# Side chains at a minibinder's interface with a Sporomusa nucleotidyltransferase domain

The target is a polymerase beta nucleotidyltransferase domain-containing protein from Sporomusa.

Target sequence: MMDIHPRHEHIVKTILRRHVPDAAVYAFGSRVALTAKPHSDLDLVIVGKEEIPIHCMHLLEEAFADSDLPFRVDVLDWHVIPDDFRKHIIKCREAICTGDGSR

Starting binder sequence: PSAEELEEEIEELTEEMLKKMEKNRKTIKKWIKYVWENWDRLSPKEILQIFEEFMRWYKEEYRKLFELRMRLKAAKQRLRAQ

Predicted starting complex, target first:
Amino acid sequence: MMDIHPRHEHIVKTILRRHVPDAAVYAFGSRVALTAKPHSDLDLVIVGKEEIPIHCMHLLEEAFADSDLPFRVDVLDWHVIPDDFRKHIIKCREAICTGDGSR
Amino acid sequence: PSAEELEEEIEELTEEMLKKMEKNRKTIKKWIKYVWENWDRLSPKEILQIFEEFMRWYKEEYRKLFELRMRLKAAKQRLRAQ
């Protein structure tokens, strides 16, 4: 279970649905490992069909920076990270968005 | 600063962020290529060290980008107030 206040989780999901509706998104890092403090970063990995265009990532990151969240949201593109890094994320992750916009 | 000066700052910061994001993707792809080309020579311990170094580098680069985004946010707020 991810260590995040429900109202902050709502903001995160709203931004993700707007910007990457077709991507699965997973949290990892301290908020999933239950070592997070209130100001800890939220680490996300975005799993789209293919590499997300830089401009789309910029707009997504801008949306998080412009939000009322009290912590930084760091986003990684699954298709732009090393395979061994992917293996570490898979071991300790929690799904935020399924990538199925119909659901 | 004038509205024109703020608009110029916004454009310069946006361009700087996009260039840095693109450069960072190229750096990551070089790391991926290095690991793939040397996989049979790297021990599990060496692979873990590469991963830890990558995470430190990534978090620092994201921090630098975040600082630019905060400057961009402030410039946009000042422009809107005029």
């Amino acid at each position: 279970m991810m260590d995040i206040h429900p109202r902050h989780e709502h903001i995160v999901k709203t931004i993700l649905r707007r910007h990457v509706p077709d991507a699965a998104v997973y949290a990892f890092g301290s908020r999933v490992a239950l070592t997070a403090k209130p100001h800890s970063d939220l680490d996300l990995v975005i799993v789209g069909k293919e590499e997300i265009p830089i401009h789309c990532m910029h707009l997504l990151e801008e949306a998080f920076a412009d939000s009322d969240l009290p912590f930084r949201v760091d986003v990684l593109d699954w298709h732009v990270i090393p395979d061994d890094f992917r293996k570490h994320i898979i071991k300790c992750r929690e799904a935020i968005c399924t990538g199925d916009g119909s659901r | 600063p004038s509205a024109e000066e703020l608009e110029e700052e916004i454009e310069e910061l946006t361009e700087e962020m996009l260039k840095k994001m693109e450069k960072n993707r190229k750096t990551i792809k070089k790391w991926i290529k290095y690991v793939w080309e040397n996989w049979d020579r790297l021990s599990p311990k060496e692979i873990l060290q590469i991963f830890e170094e990558f995470m430190r580098w990534y978090k620092e680069e994201y921090r630098k980008l975040f600082e630019l985004r905060m400057r961009l946010k402030a410039a946009k707020q000042r422009l809107r107030a005029q």

All structures and binding effects here are computed, not measured, and may be mistaken.

## The first helix and the target's acidic residues

The first variant carries W39R. In the binder's first helix, W39 rests against target D84. Bearing this swap, the binder is predicted to bind more strongly, and the variant becomes the best design so far. R39 finds no lasting partner, but binder V35 now meets target D84 and F85, and binder L48 meets target H88. Binder K29 and M55 lose their contacts with target E51 and F85, respectively. Removing the bulky indole may let the neighboring surfaces settle together.

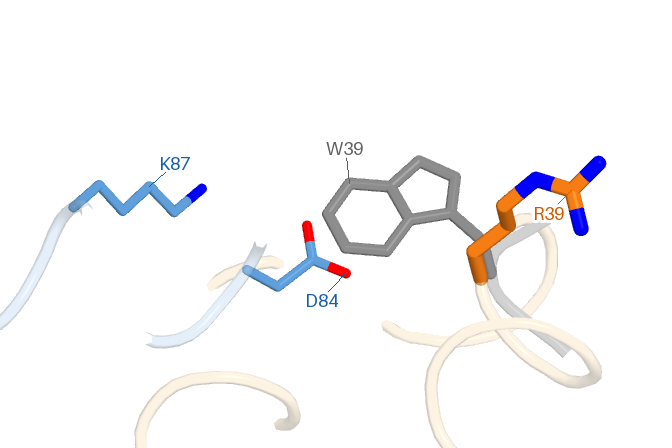
W39R beside target D84 and K87, with the old side chain in gray, the new one in orange and the target's residues in blue. The close-ups each come from a single predicted structure, whose polar contacts are dashed; a bond that most other predictions lack is treated as absent in the text.

R25M replaces an arginine that forms salt bridges with target E51 and D77, hydrogen-bonds to the backbone of I52 and lies against I54. Modeling suggests that the binder loses a great deal of affinity, so R25 stays. The variant cannot be placed reliably on the target, which leaves its contacts unknown. Methionine offers neither the charge nor the hydrogen-bond donors of arginine, a likely cause of the loss.

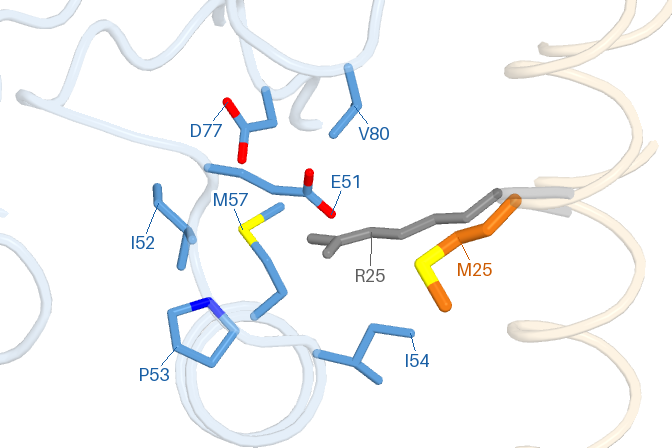
R25M, overlaid on the earlier design's pose, near target E51, I52, I54 and D77.

## Along the second helix

Y62Q removes a ring that touches target E61 and the stretch from R72 to V75, along with a hydrogen bond to the V73 backbone. For this swap, the model expects binding to rise, and Y62Q joins W39R in the best design so far. Q62 keeps contact only with target D74, while binder K59 gains a backbone hydrogen bond with target R72. The contacts alone hardly explain the gain, though a smaller, flexible amide may suit these charged surroundings better.

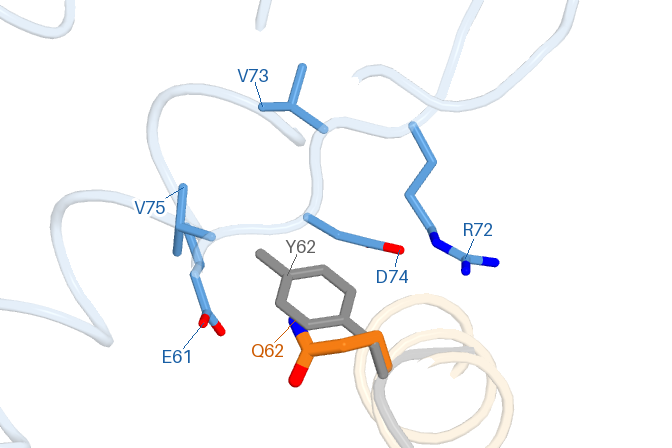
Y62Q with target E61 and R72 through V75.

Farther along the helix, K73N shortens a side chain that hydrogen-bonds to the backbone of target A65 and leans on D66. With asparagine here, the binder is predicted to bind less strongly, and the swap is dropped. N73 makes a hydrogen bond to target D66 in place of the lysine's contacts. It may be too small to lie against that residue as well.

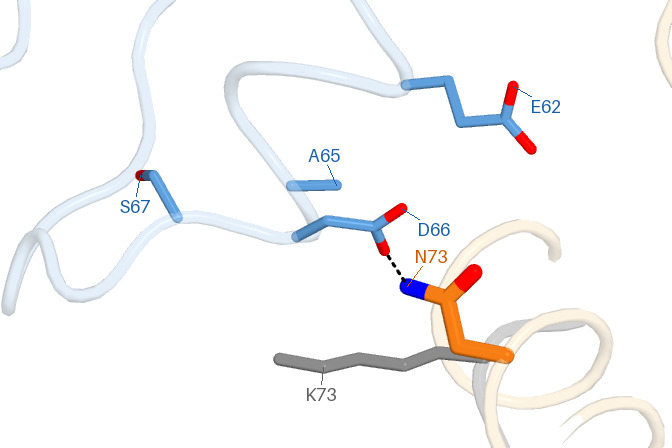
K73N near target E62, A65, D66 and S67.

K73R exchanges the same lysine, with its hold on target A65 and D66, for arginine. Modeling suggests that the binder retains about the same affinity, and the best design so far is unchanged. R73 reproduces both the backbone hydrogen bond and the packing, as might be expected of another long, positive side chain.

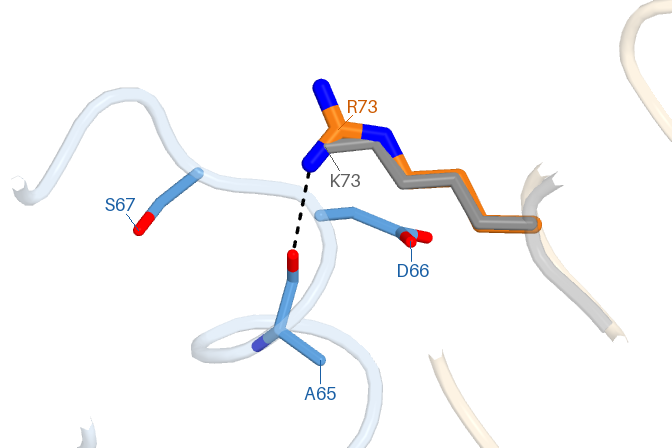
K73R beside target A65, D66 and S67.

K76H alters the binder lysine that forms a salt bridge with target E62. Here the model expects binding to fall, so K76 is kept. H76 has no stable contact, and the links from binder R25 to target D77 and from binder K73 to the target A65 backbone also disappear. Histidine, shorter and mostly uncharged at neutral pH, is probably a poor partner for the glutamate.

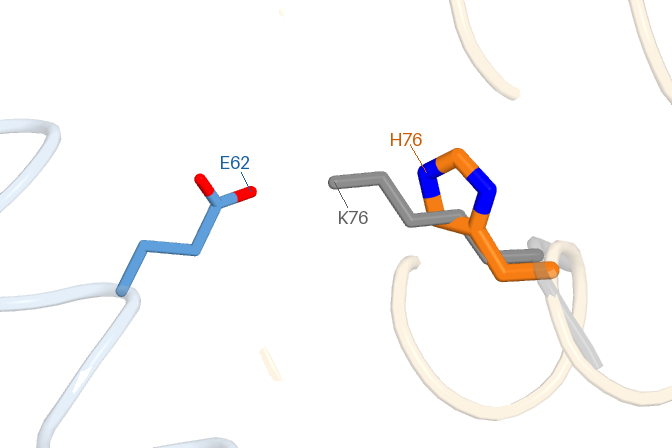
K76H opposite target E62.

## Around target I54 and the aspartate cluster

Back on the first helix, M21R replaces a methionine nestled against target I54, M57 and H58. Bearing this swap, the binder is predicted to bind far less strongly, and M21 remains. R21 still touches target I54 and H58 and adds a salt bridge to E61, but it leaves M57. Binder R25, R69 and K73 lose polar links to target D77, H58 and A65, respectively. The new ion pair apparently cannot repay the cost of putting a charge on a largely nonpolar patch.

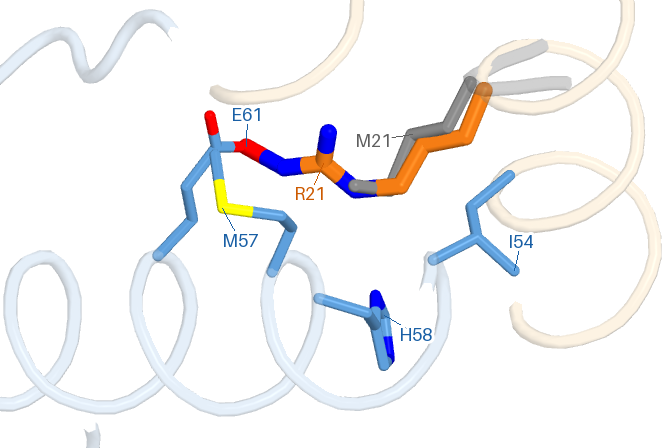
M21R among target I54, M57, H58 and E61.

R25F puts an aromatic ring in place of the arginine that ties together target E51, D77 and the I52 backbone while touching I54. Modeling suggests a large loss of affinity, and the variant is set aside. F25 touches only target E51, while binder E22 parts from target I54 and binder I32 from target I81. Since both methionine and phenylalanine fare badly, the site seems to need charge and hydrogen bonding that nonpolar bulk cannot supply.

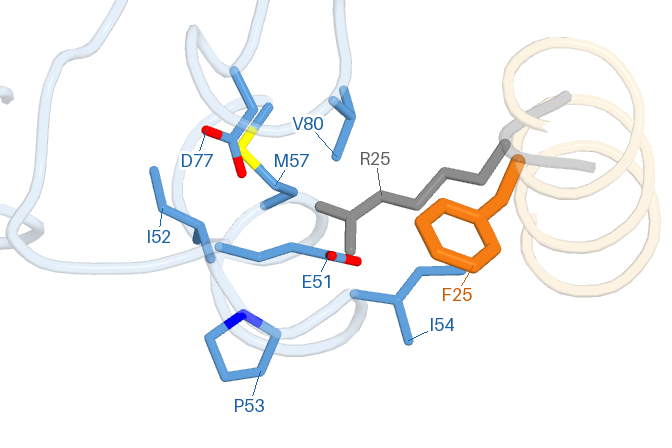
R25F with target E51, I52, I54, D77 and V80.

On the second helix, K59N changes a lysine that forms salt bridges with target D41, D43 and D74, close to the positive charge of target R72. For K59N, the model expects binding to fall steeply, so the lysine stays. N59 only grazes target D43, R72 and D74. Any relief from repulsion by the arginine is probably small beside the loss of a counterion for the clustered aspartates.

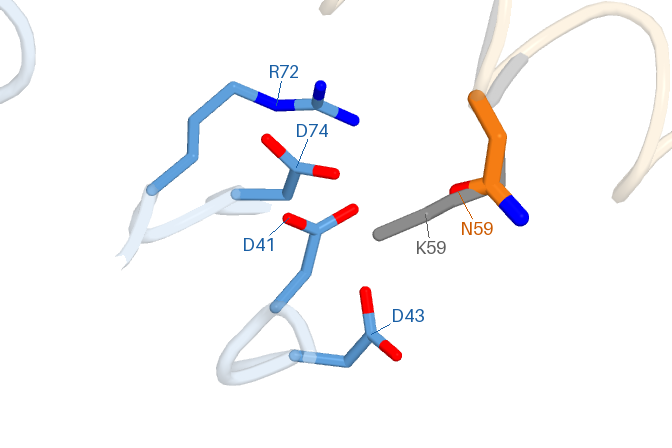
K59N facing target D41, D43, R72 and D74.

## The first helix against target V80 to P82 and I54

I32S trades an isoleucine lying on the target's loop residues I81 and P82 for a small polar residue. With serine here, the binder is predicted to bind more strongly, and the best design so far now carries W39R/Y62Q/I32S. S32 stays against target P82 and hydrogen-bonds to the V80 backbone. Binder I28 reaches target I81, and binder K29 touches target V80 and regains its salt bridge to E51, although binder M17 leaves target H58. The small hydroxyl side chain probably satisfies a backbone group while letting the helix sit closer to the loop.

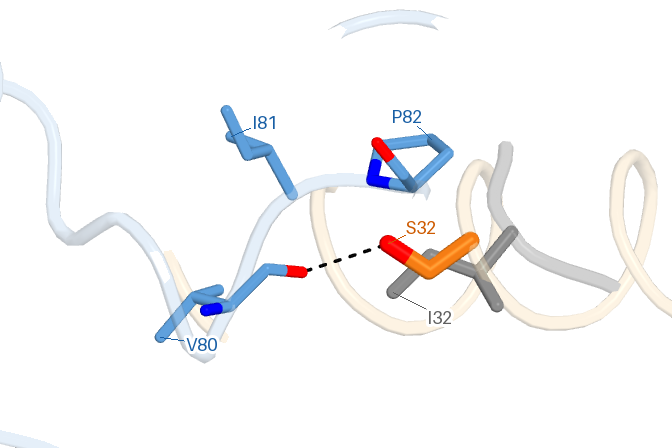
I32S beside target V80, I81 and P82.

E22Q removes the charge from a binder glutamate that rests on target I54. Modeling suggests that affinity is essentially retained, and the swap is not adopted. Q22 touches the same isoleucine, so this contact likely depends on the shape the two side chains share more than on charge.

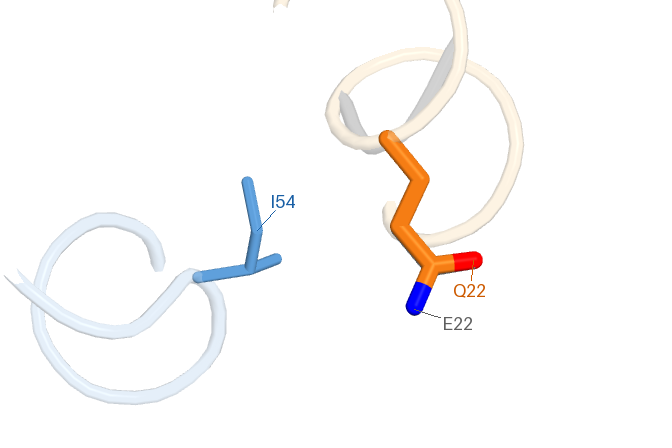
E22Q next to target I54.

## The second helix against target A65, R72 and F85

K73H returns to the lysine that contacts target D66 and the A65 backbone. For this swap, the model expects binding to hold, and K73 stays in place. H73 gives up the bond to target A65 but both hydrogen-bonds to D66 and lies against it. Set beside the asparagine variant, this suggests that packing against the aspartate matters more than the backbone bond.

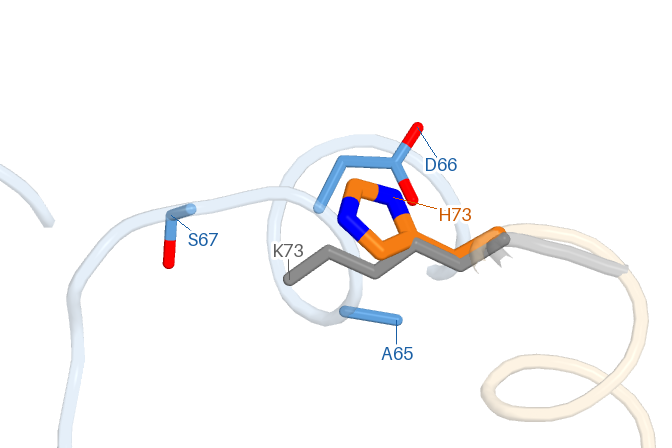
K73H near target A65, D66 and S67.

F66Y adds a hydroxyl to the binder ring that touches target A65 and R72. Bearing tyrosine, the binder is predicted to bind with much the same strength, and F66 is kept. Y66 remains on target R72 but loses A65, which suggests that the ring's contact with the alanine contributes little.

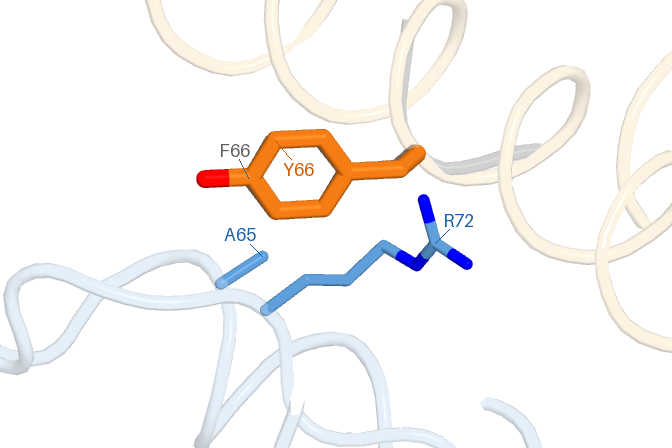
F66Y with target A65 and R72.

K73R comes up again, now in the design containing S32, where the lysine still contacts target A65 and D66. Modeling suggests that the binder keeps its affinity, and the best design so far stands. R73 again preserves the lysine's contacts, so the two residues appear interchangeable here. Binder M17 also returns to target H58, without evident benefit.

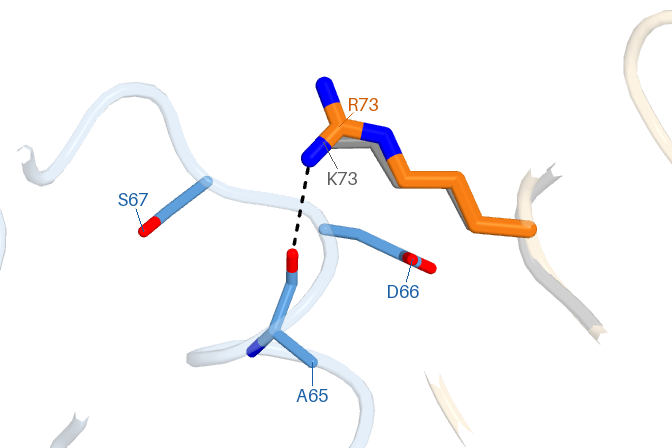
K73R alongside target A65, D66 and S67.

F54L trims a binder side chain that meets a hydrophobic group of target residues, L76, I81 and F85. The model expects binding to stay about level, and the swap is not carried forward. L54 reaches only target F85. Binder V35 also loses target D84 and F85, and binder F51 loses target I89. These thinner contacts do not explain the tolerance, though leucine does keep the position nonpolar.

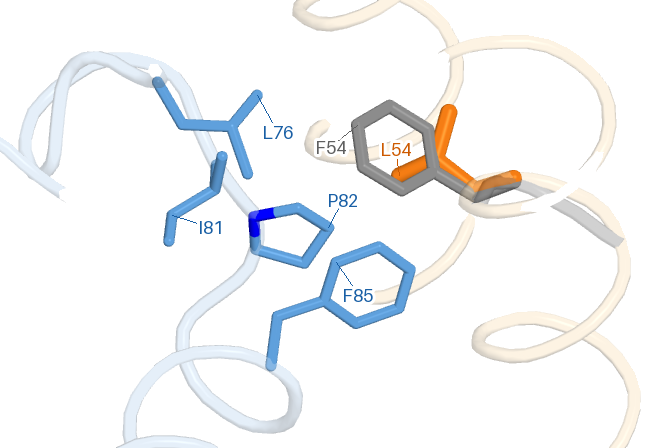
F54L among target L76, I81, P82 and F85.

F66H places a smaller, more polar ring where phenylalanine touches target A65 and R72. With this swap, predicted binding strength is about unchanged, and phenylalanine again stays. Like tyrosine, H66 contacts only target R72. A flat ring against that arginine may be all this position needs.

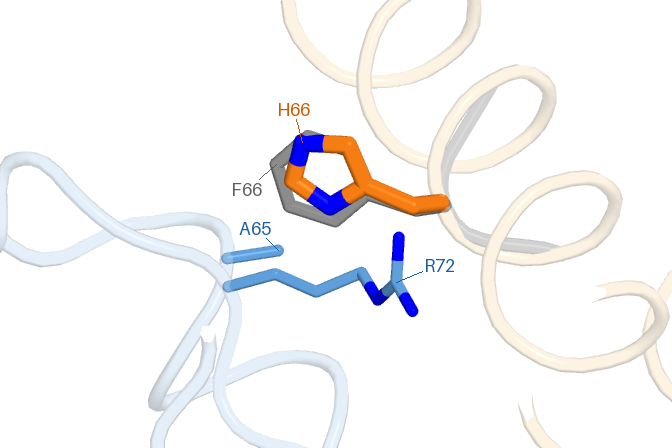
F66H beside target A65 and R72.

## The target's helices and central strand

R69L replaces a second-helix arginine that lies along target E61, E62 and A65, with a salt bridge to E61 and a hydrogen bond to H58. Modeling suggests that the binder loses much of its affinity, so R69 is retained. L69 preserves the packing but neither polar interaction. Among other shifts, binder R25 loses its bridge to target D77, and binder S32 its bond to the target V80 backbone. The arginine's charged head therefore seems to be the valuable part, and it may help seat distant parts of the interface.

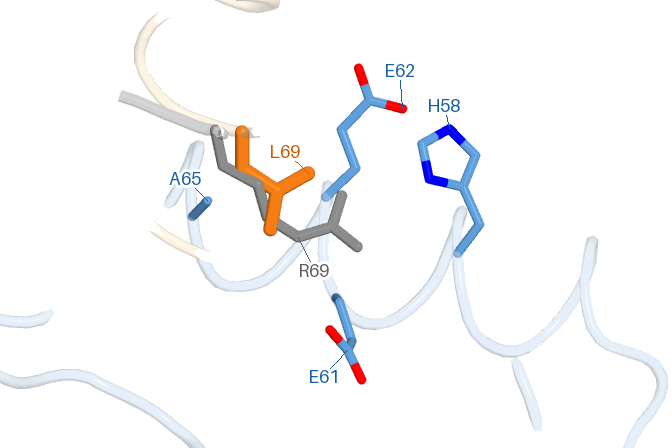
R69L against target H58, E61, E62 and A65.

Y58D removes a binder tyrosine that covers D74 and L76 on the target's strand and hydrogen-bonds to the V75 backbone. For Y58D, the model expects binding to hold, and the best design so far keeps its tyrosine. D58 merely brushes target L76, but binder Q62 takes over the hydrogen bond to target V75. That compensation may be why so drastic a change is tolerated.

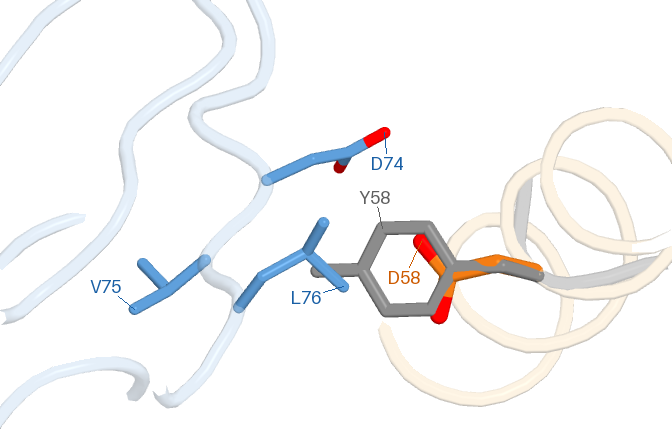
Y58D by target D74, V75 and L76.

W31Y changes a first-helix tryptophan that only skims target P82 and F85. Bearing this swap, the binder is predicted to bind about as strongly as before, and W31 remains. Y31 makes the same glancing contacts, while binder F54 slips off target I81. The position is probably too peripheral for the choice of ring to matter much.

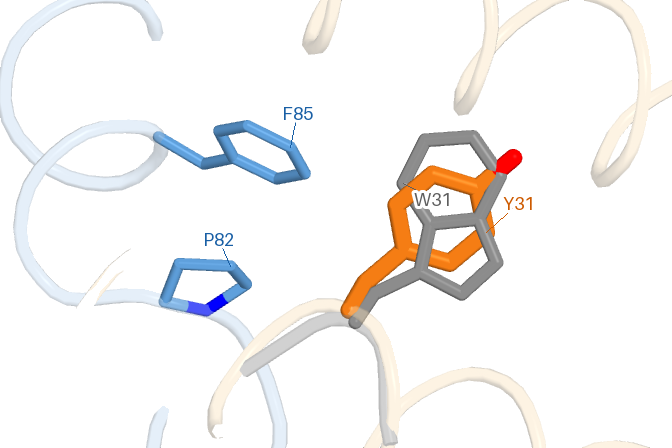
W31Y near target P82 and F85.

## The whole interface

The best design overall carries W39R/Y62Q/I32S and is predicted to bind far better than the starting design, with a confidently modeled interface.

Final binder sequence: PSAEELEEEIEELTEEMLKKMEKNRKTIKKWSKYVWENRDRLSPKEILQIFEEFMRWYKEEQRKLFELRMRLKAAKQRLRAQ

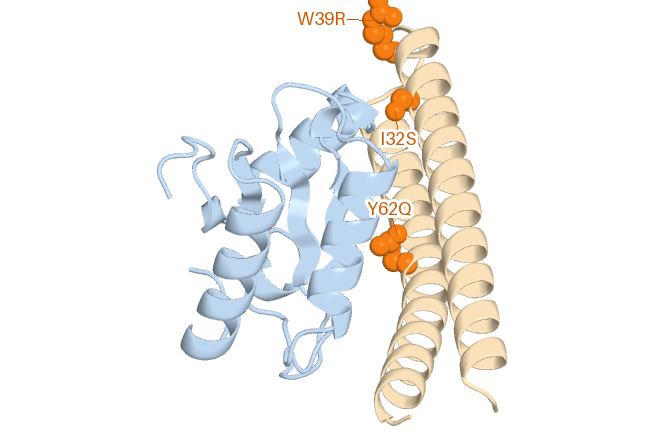
The final complex, with the target in pale blue, the binder in pale orange and the side chains changed by W39R/Y62Q/I32S as orange spheres.

Above all, the predictions favor long, positive side chains placed against this target's carboxylates. Binder R25 pairs with target E51 and D77, binder K59 with target D41, D43 and D74, and binder R69 with target E61. Every uncharged replacement tried at these positions brings a large predicted loss, and removing binder K76 from target E62 brings a more moderate one. Positive charge does not suit every site, however. At binder position 21, facing target I54 and M57, the model strongly prefers methionine to arginine.

Elsewhere, the predictions favor polar residues over bulky hydrophobic ones: serine at binder position 32, within reach of the target V80 backbone, glutamine at 62, which in the final model also hydrogen-bonds to target E61, and arginine over tryptophan at 39. Binder position 73 accepts lysine, arginine or histidine, all of which lie against target D66, and position 66 accepts each ring tried. Binder positions 22, 31, 54 and 58 each tolerate the one swap tested. What the predictions advise against is neutralizing the anchoring arginines and lysines, putting a charge at position 21 or shortening position 73 to asparagine.